Substitutions in a nanobody directed at a DeoR-type helix-turn-helix protein

The target was an HTH deoR-type domain-containing protein from Lactobacillales.

Target sequence, possibly a single domain of the protein: MAESRLFRILYLLLEKGSTTAPELARLFEVSVRTIYRDIERLSMAGIPLYSIPGKTGGIFLMKDFVLELIFFKLRK

Starting nanobody, numbered sequentially rather than by an antibody scheme: EVQLQASGGGLVQAGGSLRLSCAASGSVDGILGWAWYRQSPGKERELVAKSDDDRTEYADSVKGRFTISNDAAKNTVDLQMNSLKPEDTAVYYCNAEAFFLGYGSARIQDVWGQGTQVTVSS

All structures and binding effects described here were computed, not measured.

In trial 1, the binder underwent F99L, and its complex with the target was predicted to form more readily. In the binder's CDR3 loop, Phe99 had rested against target Tyr36 and Ile39. Leucine kept only Tyr36, and binder Leu101 lost its packing against target Leu49. These losses did not explain the gain, although a smaller side chain may have fitted more comfortably against the helix. This design became the reference, the best so far and the basis for further substitutions.

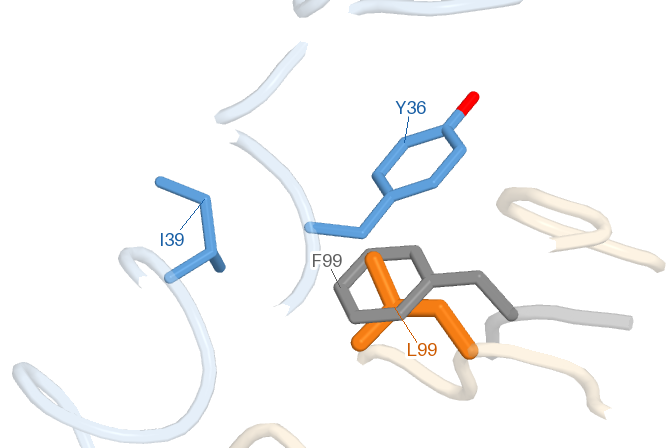
F99L beside target Tyr36 and Ile39, with the old side chain gray, the new one orange and target residues blue. Dashes in these pictures mark polar contacts in a single prediction; some don't hold up in repeat predictions, and the text doesn't count them.

Trial 2 changed the reference by I108V, and what followed was a large predicted impairment of binding. Ile108, in CDR3, had lain against target Arg37 and Glu40, with a backbone hydrogen bond to Glu40. With valine, the binder could not be placed reliably on the target. Valine is only one carbon smaller, which suggested that isoleucine's full reach toward those long side chains mattered.

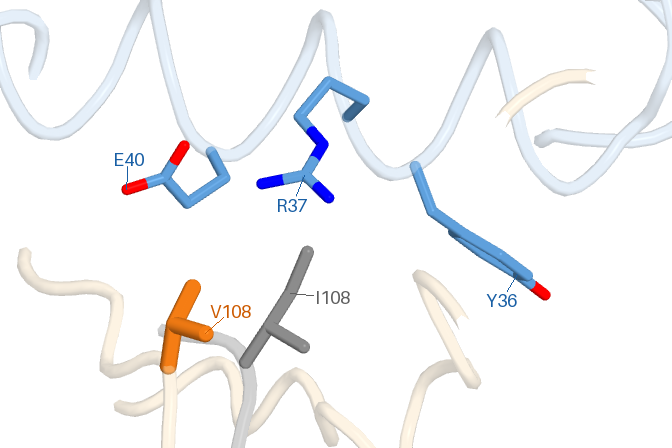
I108V with target Tyr36, Arg37 and Glu40.

Here is what R107P did in trial 3: it sharply lowered predicted affinity. Arg107 of CDR3 had only grazed target Glu40, yet the variant had no dependable bound structure. Proline restricts the backbone and lacks an amide hydrogen, so it may have distorted the loop beside binder Ile108. Arginine stayed.

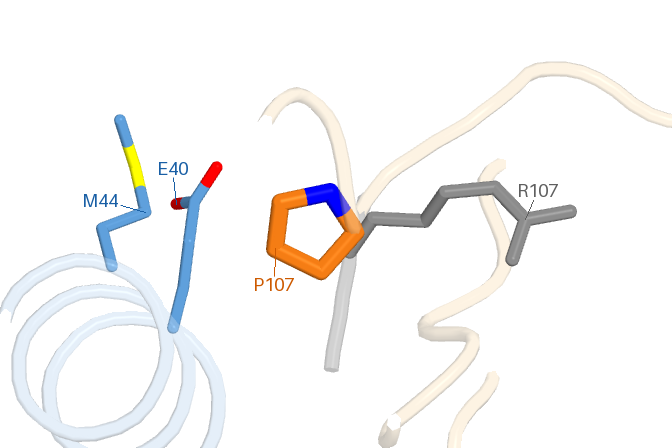
R107P near target Glu40 and Met44.

Trial 4 gave the mutant D29H+Y103N, with predicted target binding enhanced. Asp29, in CDR1, had hydrogen-bonded to target Ser51. Histidine kept a hydrogen bond there and added packing against target Ser51, Gly57 and Gly58. In CDR3, Tyr103 had leaned on target Met62, whereas asparagine only brushed target Tyr50. Glycines leave backbone accessible to a flat ring, which may have favored histidine, but neither substitution was tested alone. Both entered the reference.

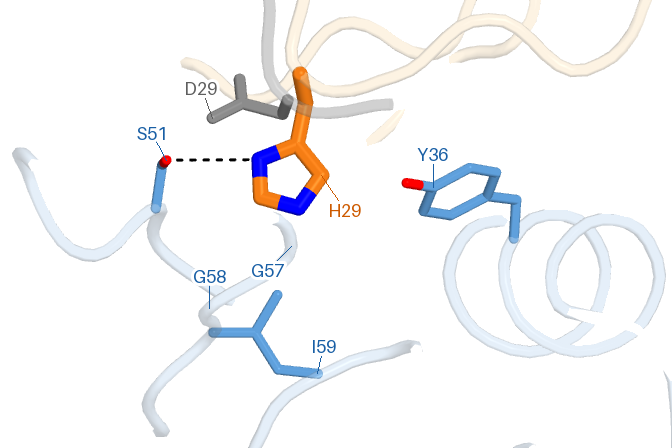
D29H among target Tyr36, Ser51, Gly57, Gly58 and Ile59.

Adding S105L+I108N in trial 5 was expected to make binding much weaker. Ser105 of CDR3 had made only light contact with target Ser43 and Leu49, while binder Ile108 had covered target Arg37 and Glu40. No credible complex emerged for the variant. Given trial 2, a polar asparagine at 108 was the likelier cause, though the leucine could have contributed. Neither was kept.

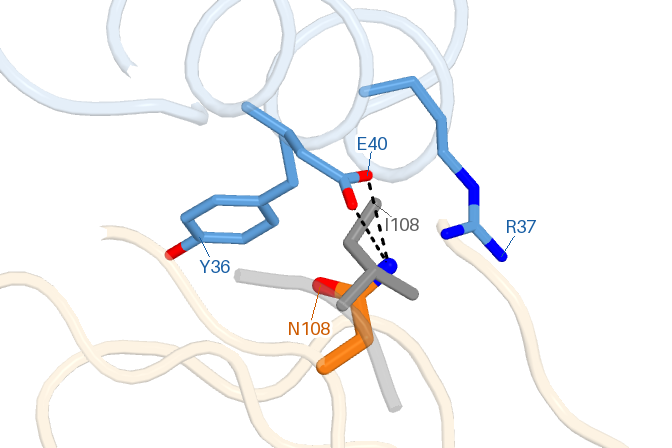
I108N with target Tyr36, Arg37 and Glu40.

With D53N+S105A made in trial 6, the binder was predicted to bind about equally well. Asp53 of CDR2 had hydrogen-bonded to target Ser31 and packed against target Arg33, while asparagine scarcely reached Ser31. Binder Ala105 gained a backbone hydrogen bond with target Leu49. Binder Leu101 picked up packing with Leu49 and a backbone hydrogen bond to target Ser51, as binder His29 let go of that serine. Gains and losses may have cancelled, and the reference was unchanged.

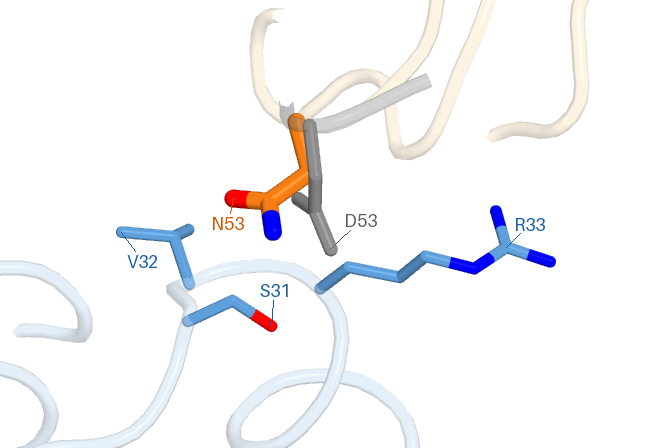
D53N beside target Ser31, Val32 and Arg33.

When the binder underwent H29S in trial 7, the complex was predicted to form less readily. Histidine's hydrogen bond and packing gave way to glancing contacts with target Tyr36, Ser51, Thr56 and Gly57. Binder Leu101 regained target Leu49, but this did not compensate. Serine was probably too small to cover the surface that the ring had occupied, and His29 stayed in the reference.

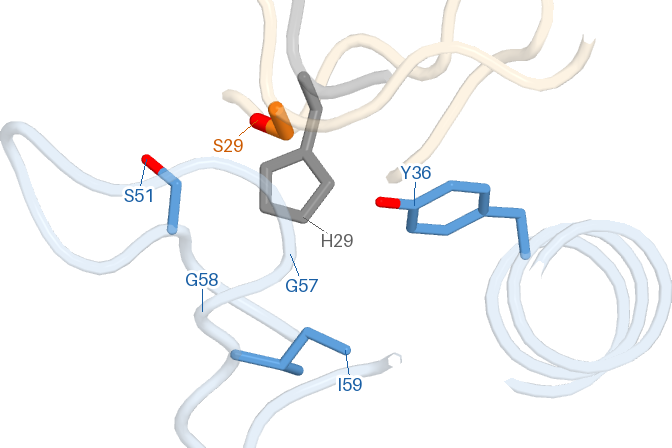
H29S among target Tyr36, Ser51, Gly57, Gly58 and Ile59.

Trial 8 changed the binder by I31V+L101N, and the computed result was a severe impairment of binding. Ile31 of CDR1 had hardly touched target Tyr36, whereas Leu101 of CDR3 had nestled against target Tyr50 and Ser51. The variant gave no trustworthy arrangement to inspect. Replacing a hydrophobic contact with a polar amide seemed the more damaging change, but the two effects could not be separated. Both were dropped.

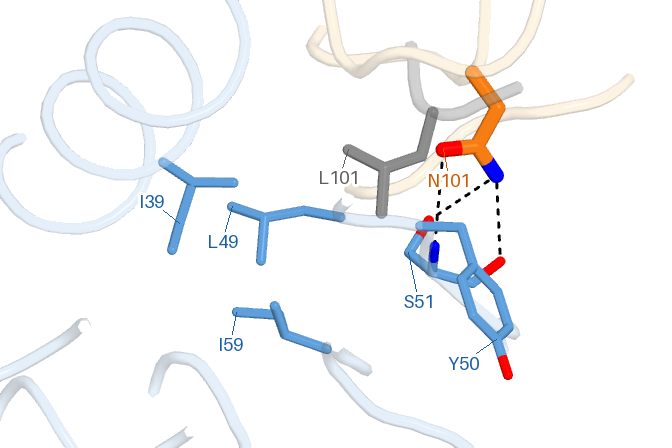
L101N with target Ile39, Leu49, Tyr50, Ser51 and Ile59.

Here is what H29F+S105R did in trial 9: it raised predicted affinity. Binder Phe29 gave up the hydrogen bond to target Ser51 but kept histidine's packing and extended it to target Tyr36 and Ile59. Binder Arg105, like the serine before it, only skimmed target Ser43 and Leu49. Binder Leu101 gained packing with Leu49 and a backbone hydrogen bond to Ser51, while binder Gly104 lost its backbone bond with Leu49. A nonpolar ring meeting aromatic and aliphatic neighbors was a plausible explanation, though an effect of the arginine could not be excluded. The pair joined the reference.

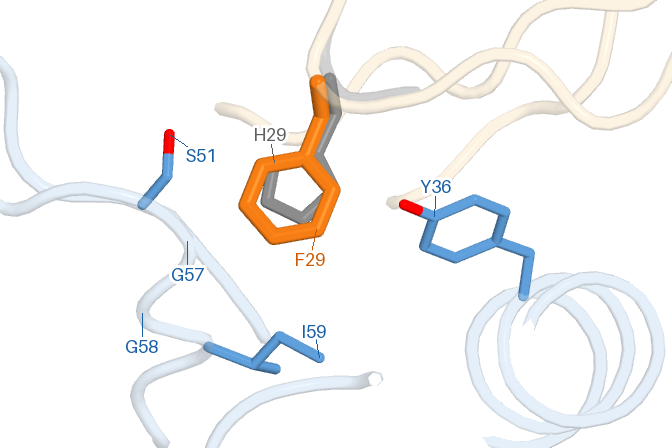
H29F among target Tyr36, Ser51, Gly57, Gly58 and Ile59.

Trial 10 gave the mutant L32S, with predicted binding greatly diminished. Leu32 of CDR1 had sat against Arg33, Tyr36 and Arg37 on the target helix. Serine no longer reached Arg37, and new packing by binder Asp53 and Ile108 did not make up for the change. The tyrosine ring and the hydrocarbon stems of the arginines probably needed a larger, nonpolar partner. Leucine was retained.

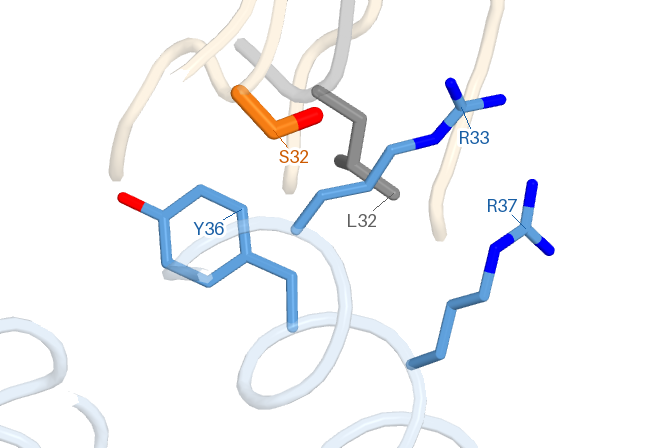
L32S against target Arg33, Tyr36 and Arg37.

Adding L99F+L101T in trial 11 was expected to make binding far weaker. Binder Phe99 recovered target Ile39. Binder Leu101 had spanned target Leu49, Tyr50, Ser51 and Ile59, but threonine packed only against Tyr50, while hydrogen-bonding to Ser51. Among other shifts, binder Leu32 lost target Arg37 and binder Ala106 lost target Ile39. The pair reversed the favorable change of trial 1, and its hydrogen bonds apparently could not replace the lost hydrophobic coverage. It was discarded.

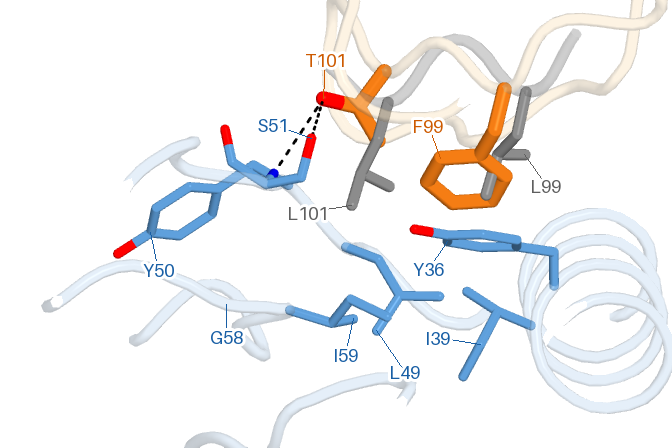
L99F+L101T with target Tyr36, Ile39, Leu49, Tyr50, Ser51 and Ile59.

With N103F+G104W made in trial 12, the binder was predicted to bind worse. Both CDR3 positions had touched the target only lightly. Now binder Phe103 packed against target Tyr50, and binder Trp104 met target Pro48 and Met62 and made a backbone hydrogen bond with target Leu49. These added contacts did not explain the decline. Binder Asp52 lost its packing against target Arg33, so the extra bulk may have shifted the binder. The reference stood.

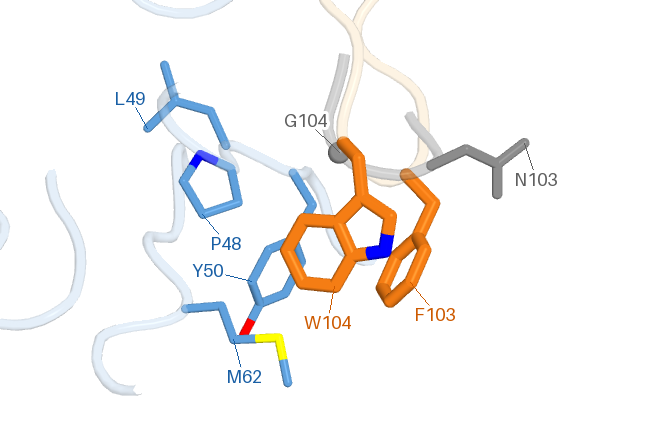
N103F+G104W near target Pro48, Leu49, Tyr50 and Met62.

When the binder underwent D53E+G104E in trial 13, the complex was predicted to form much less readily. Binder Glu53 lay against target Ser31 but lacked aspartate's hydrogen bond to it and its packing against target Arg33. Of glycine's light contacts, binder Glu104 retained only target Ser43. Binder Phe29 also moved off target Tyr36, Gly57 and Gly58 onto Leu49 and Tyr50. The longer side chains may have displaced the binder as a whole, and neither was kept.

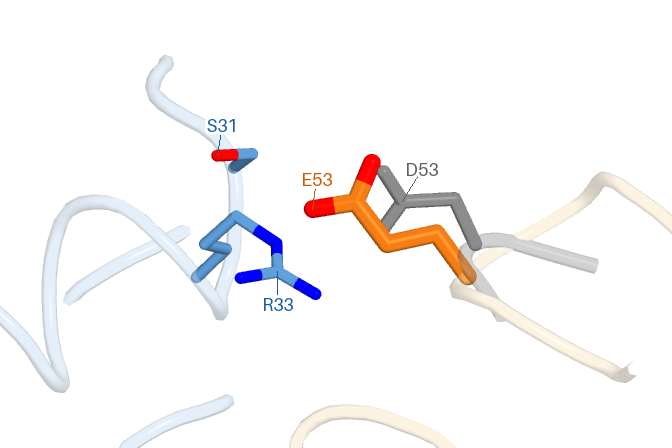
D53E near target Ser31 and Arg33, with the old binder superimposed on the new pose.

Trial 14 changed the current reference by I108V, and a large predicted impairment of binding followed. Binder Ile108 had still held target Arg37 and Glu40, and valine again left no reliable bound structure. The substitutions accepted since trial 2 had not made this position more forgiving, so isoleucine remained.

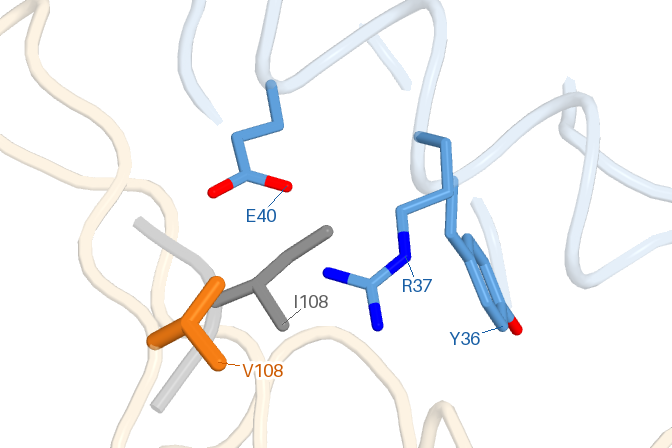
I108V beside target Tyr36, Arg37 and Glu40.

Here is what L32F did in trial 15: it greatly lowered predicted affinity. Binder Leu32 had fitted among target Arg33, Tyr36 and Arg37, but with phenylalanine no convincing complex was found. Together with trial 10, this suggested a site that serine underfilled and a rigid aromatic ring crowded. The substitution was rejected.

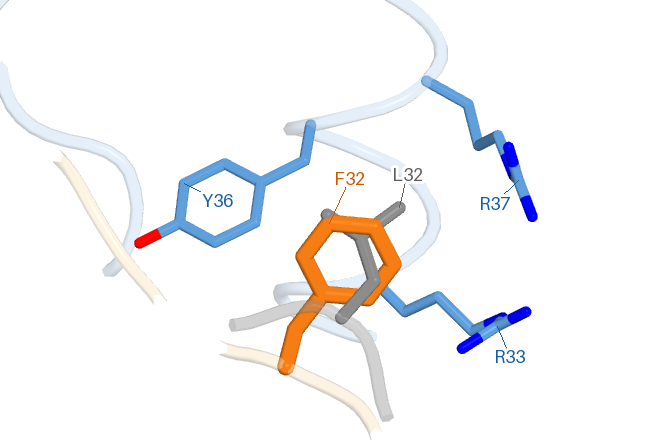
L32F against target Arg33, Tyr36 and Arg37.

Trial 16 gave the mutant F29I+N103F, with predicted binding strongly diminished. Binder Ile29 only brushed target Tyr36, Ser51, Gly57 and Gly58, where the ring had packed, and binder Phe103 found no lasting partner. Binder Leu101 lost target Ile59 and its hydrogen bond to Ser51, and binder Asp52 lost packing against target Arg33. New contacts from binder Leu99 and Arg105 did not compensate. A branched side chain seemed a poor replacement for a flat ring, and the pair was dropped.

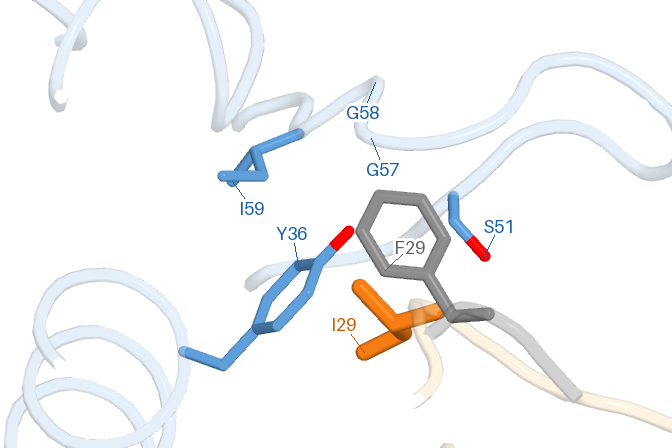
F29I among target Tyr36, Ser51, Gly57, Gly58 and Ile59.

Adding F29I+N103T in trial 17 was expected to make binding much weaker. Binder Ile29 again made only faint contacts, Thr103 made no persistent ones, and binder Asp52 and Leu101 suffered the same losses as before. Similar results with very different residues at 103 pointed toward F29I, although both variants also lacked binder Asn103. The reference was kept.

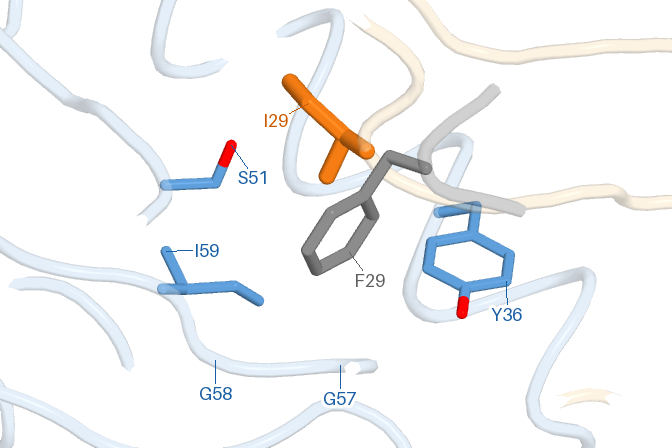
F29I with target Tyr36, Ser51, Gly57, Gly58 and Ile59.

With I31S+E97M made in trial 18, the binder was predicted to bind far worse. Binder position 31 grazed target Tyr36 both before and after. Glu97 of CDR3 had formed salt bridges with target Arg33 and Arg37, whereas neutral methionine scarcely met Arg37. Losing that charge pairing was the probable cost, despite a new backbone hydrogen bond from binder Leu32 to target Arg33, though I31S may also have mattered. Neither was carried forward.

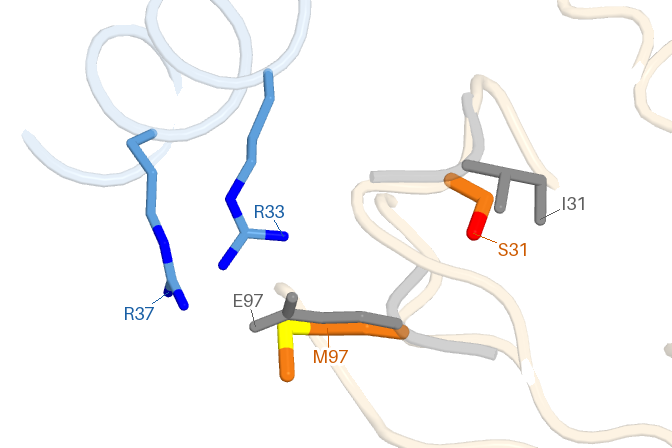
I31S+E97M with target Arg33 and Arg37.

The best design overall came from trial 9 and differed from the start by D29F+F99L+Y103N+S105R. It was predicted to bind far better than the starting nanobody, with moderate confidence in the modelled interface.

Final sequence: EVQLQASGGGLVQAGGSLRLSCAASGSVFGILGWAWYRQSPGKERELVAKSDDDRTEYADSVKGRFTISNDAAKNTVDLQMNSLKPEDTAVYYCNAEALFLGNGRARIQDVWGQGTQVTVSS

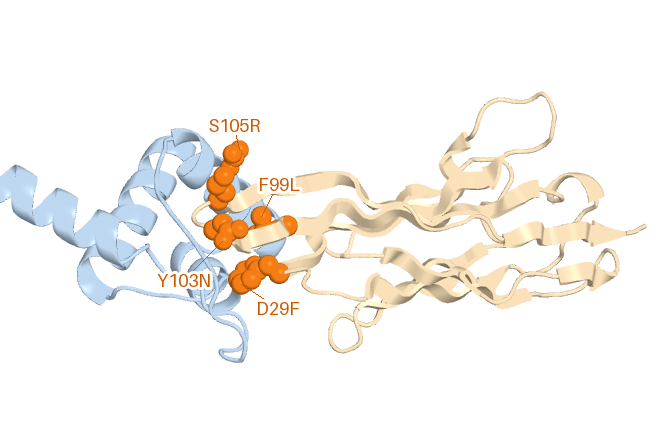
The whole final complex, with the target pale blue, the binder pale orange and side chains that differ from the start as orange spheres.

The predictions favored a binder that covered both the target helix from Arg33 to Ser43 and the neighboring loop surface. On the helix, they favored closely sized aliphatic side chains: binder Leu32 among target Arg33, Tyr36 and Arg37, binder Leu99 against Tyr36, and binder Ile108 against Arg37 and Glu40. The best model also kept binder Asp52 and Glu97 in salt bridges with the target's arginines, binder Asp53 hydrogen-bonded to target Ser31, and binder Ala106 against target Ile39 and Ser43, although none of these was changed alone. On the loop surface, the predictions favored a flat ring at binder position 29, with phenylalanine in the best design, and leucine at 101 across target Leu49, Tyr50, Ser51 and Ile59.

They disfavored shortening binder Ile108, putting serine or phenylalanine at 32, serine at 29, or proline at 107. On the less direct evidence of paired substitutions, they also disfavored isoleucine at 29, polar residues at 101, replacing Gly104 with a large or acidic residue, and removing the charge at 97. Added contacts did not reliably improve predicted binding, and a match of shape and charge appeared to matter more.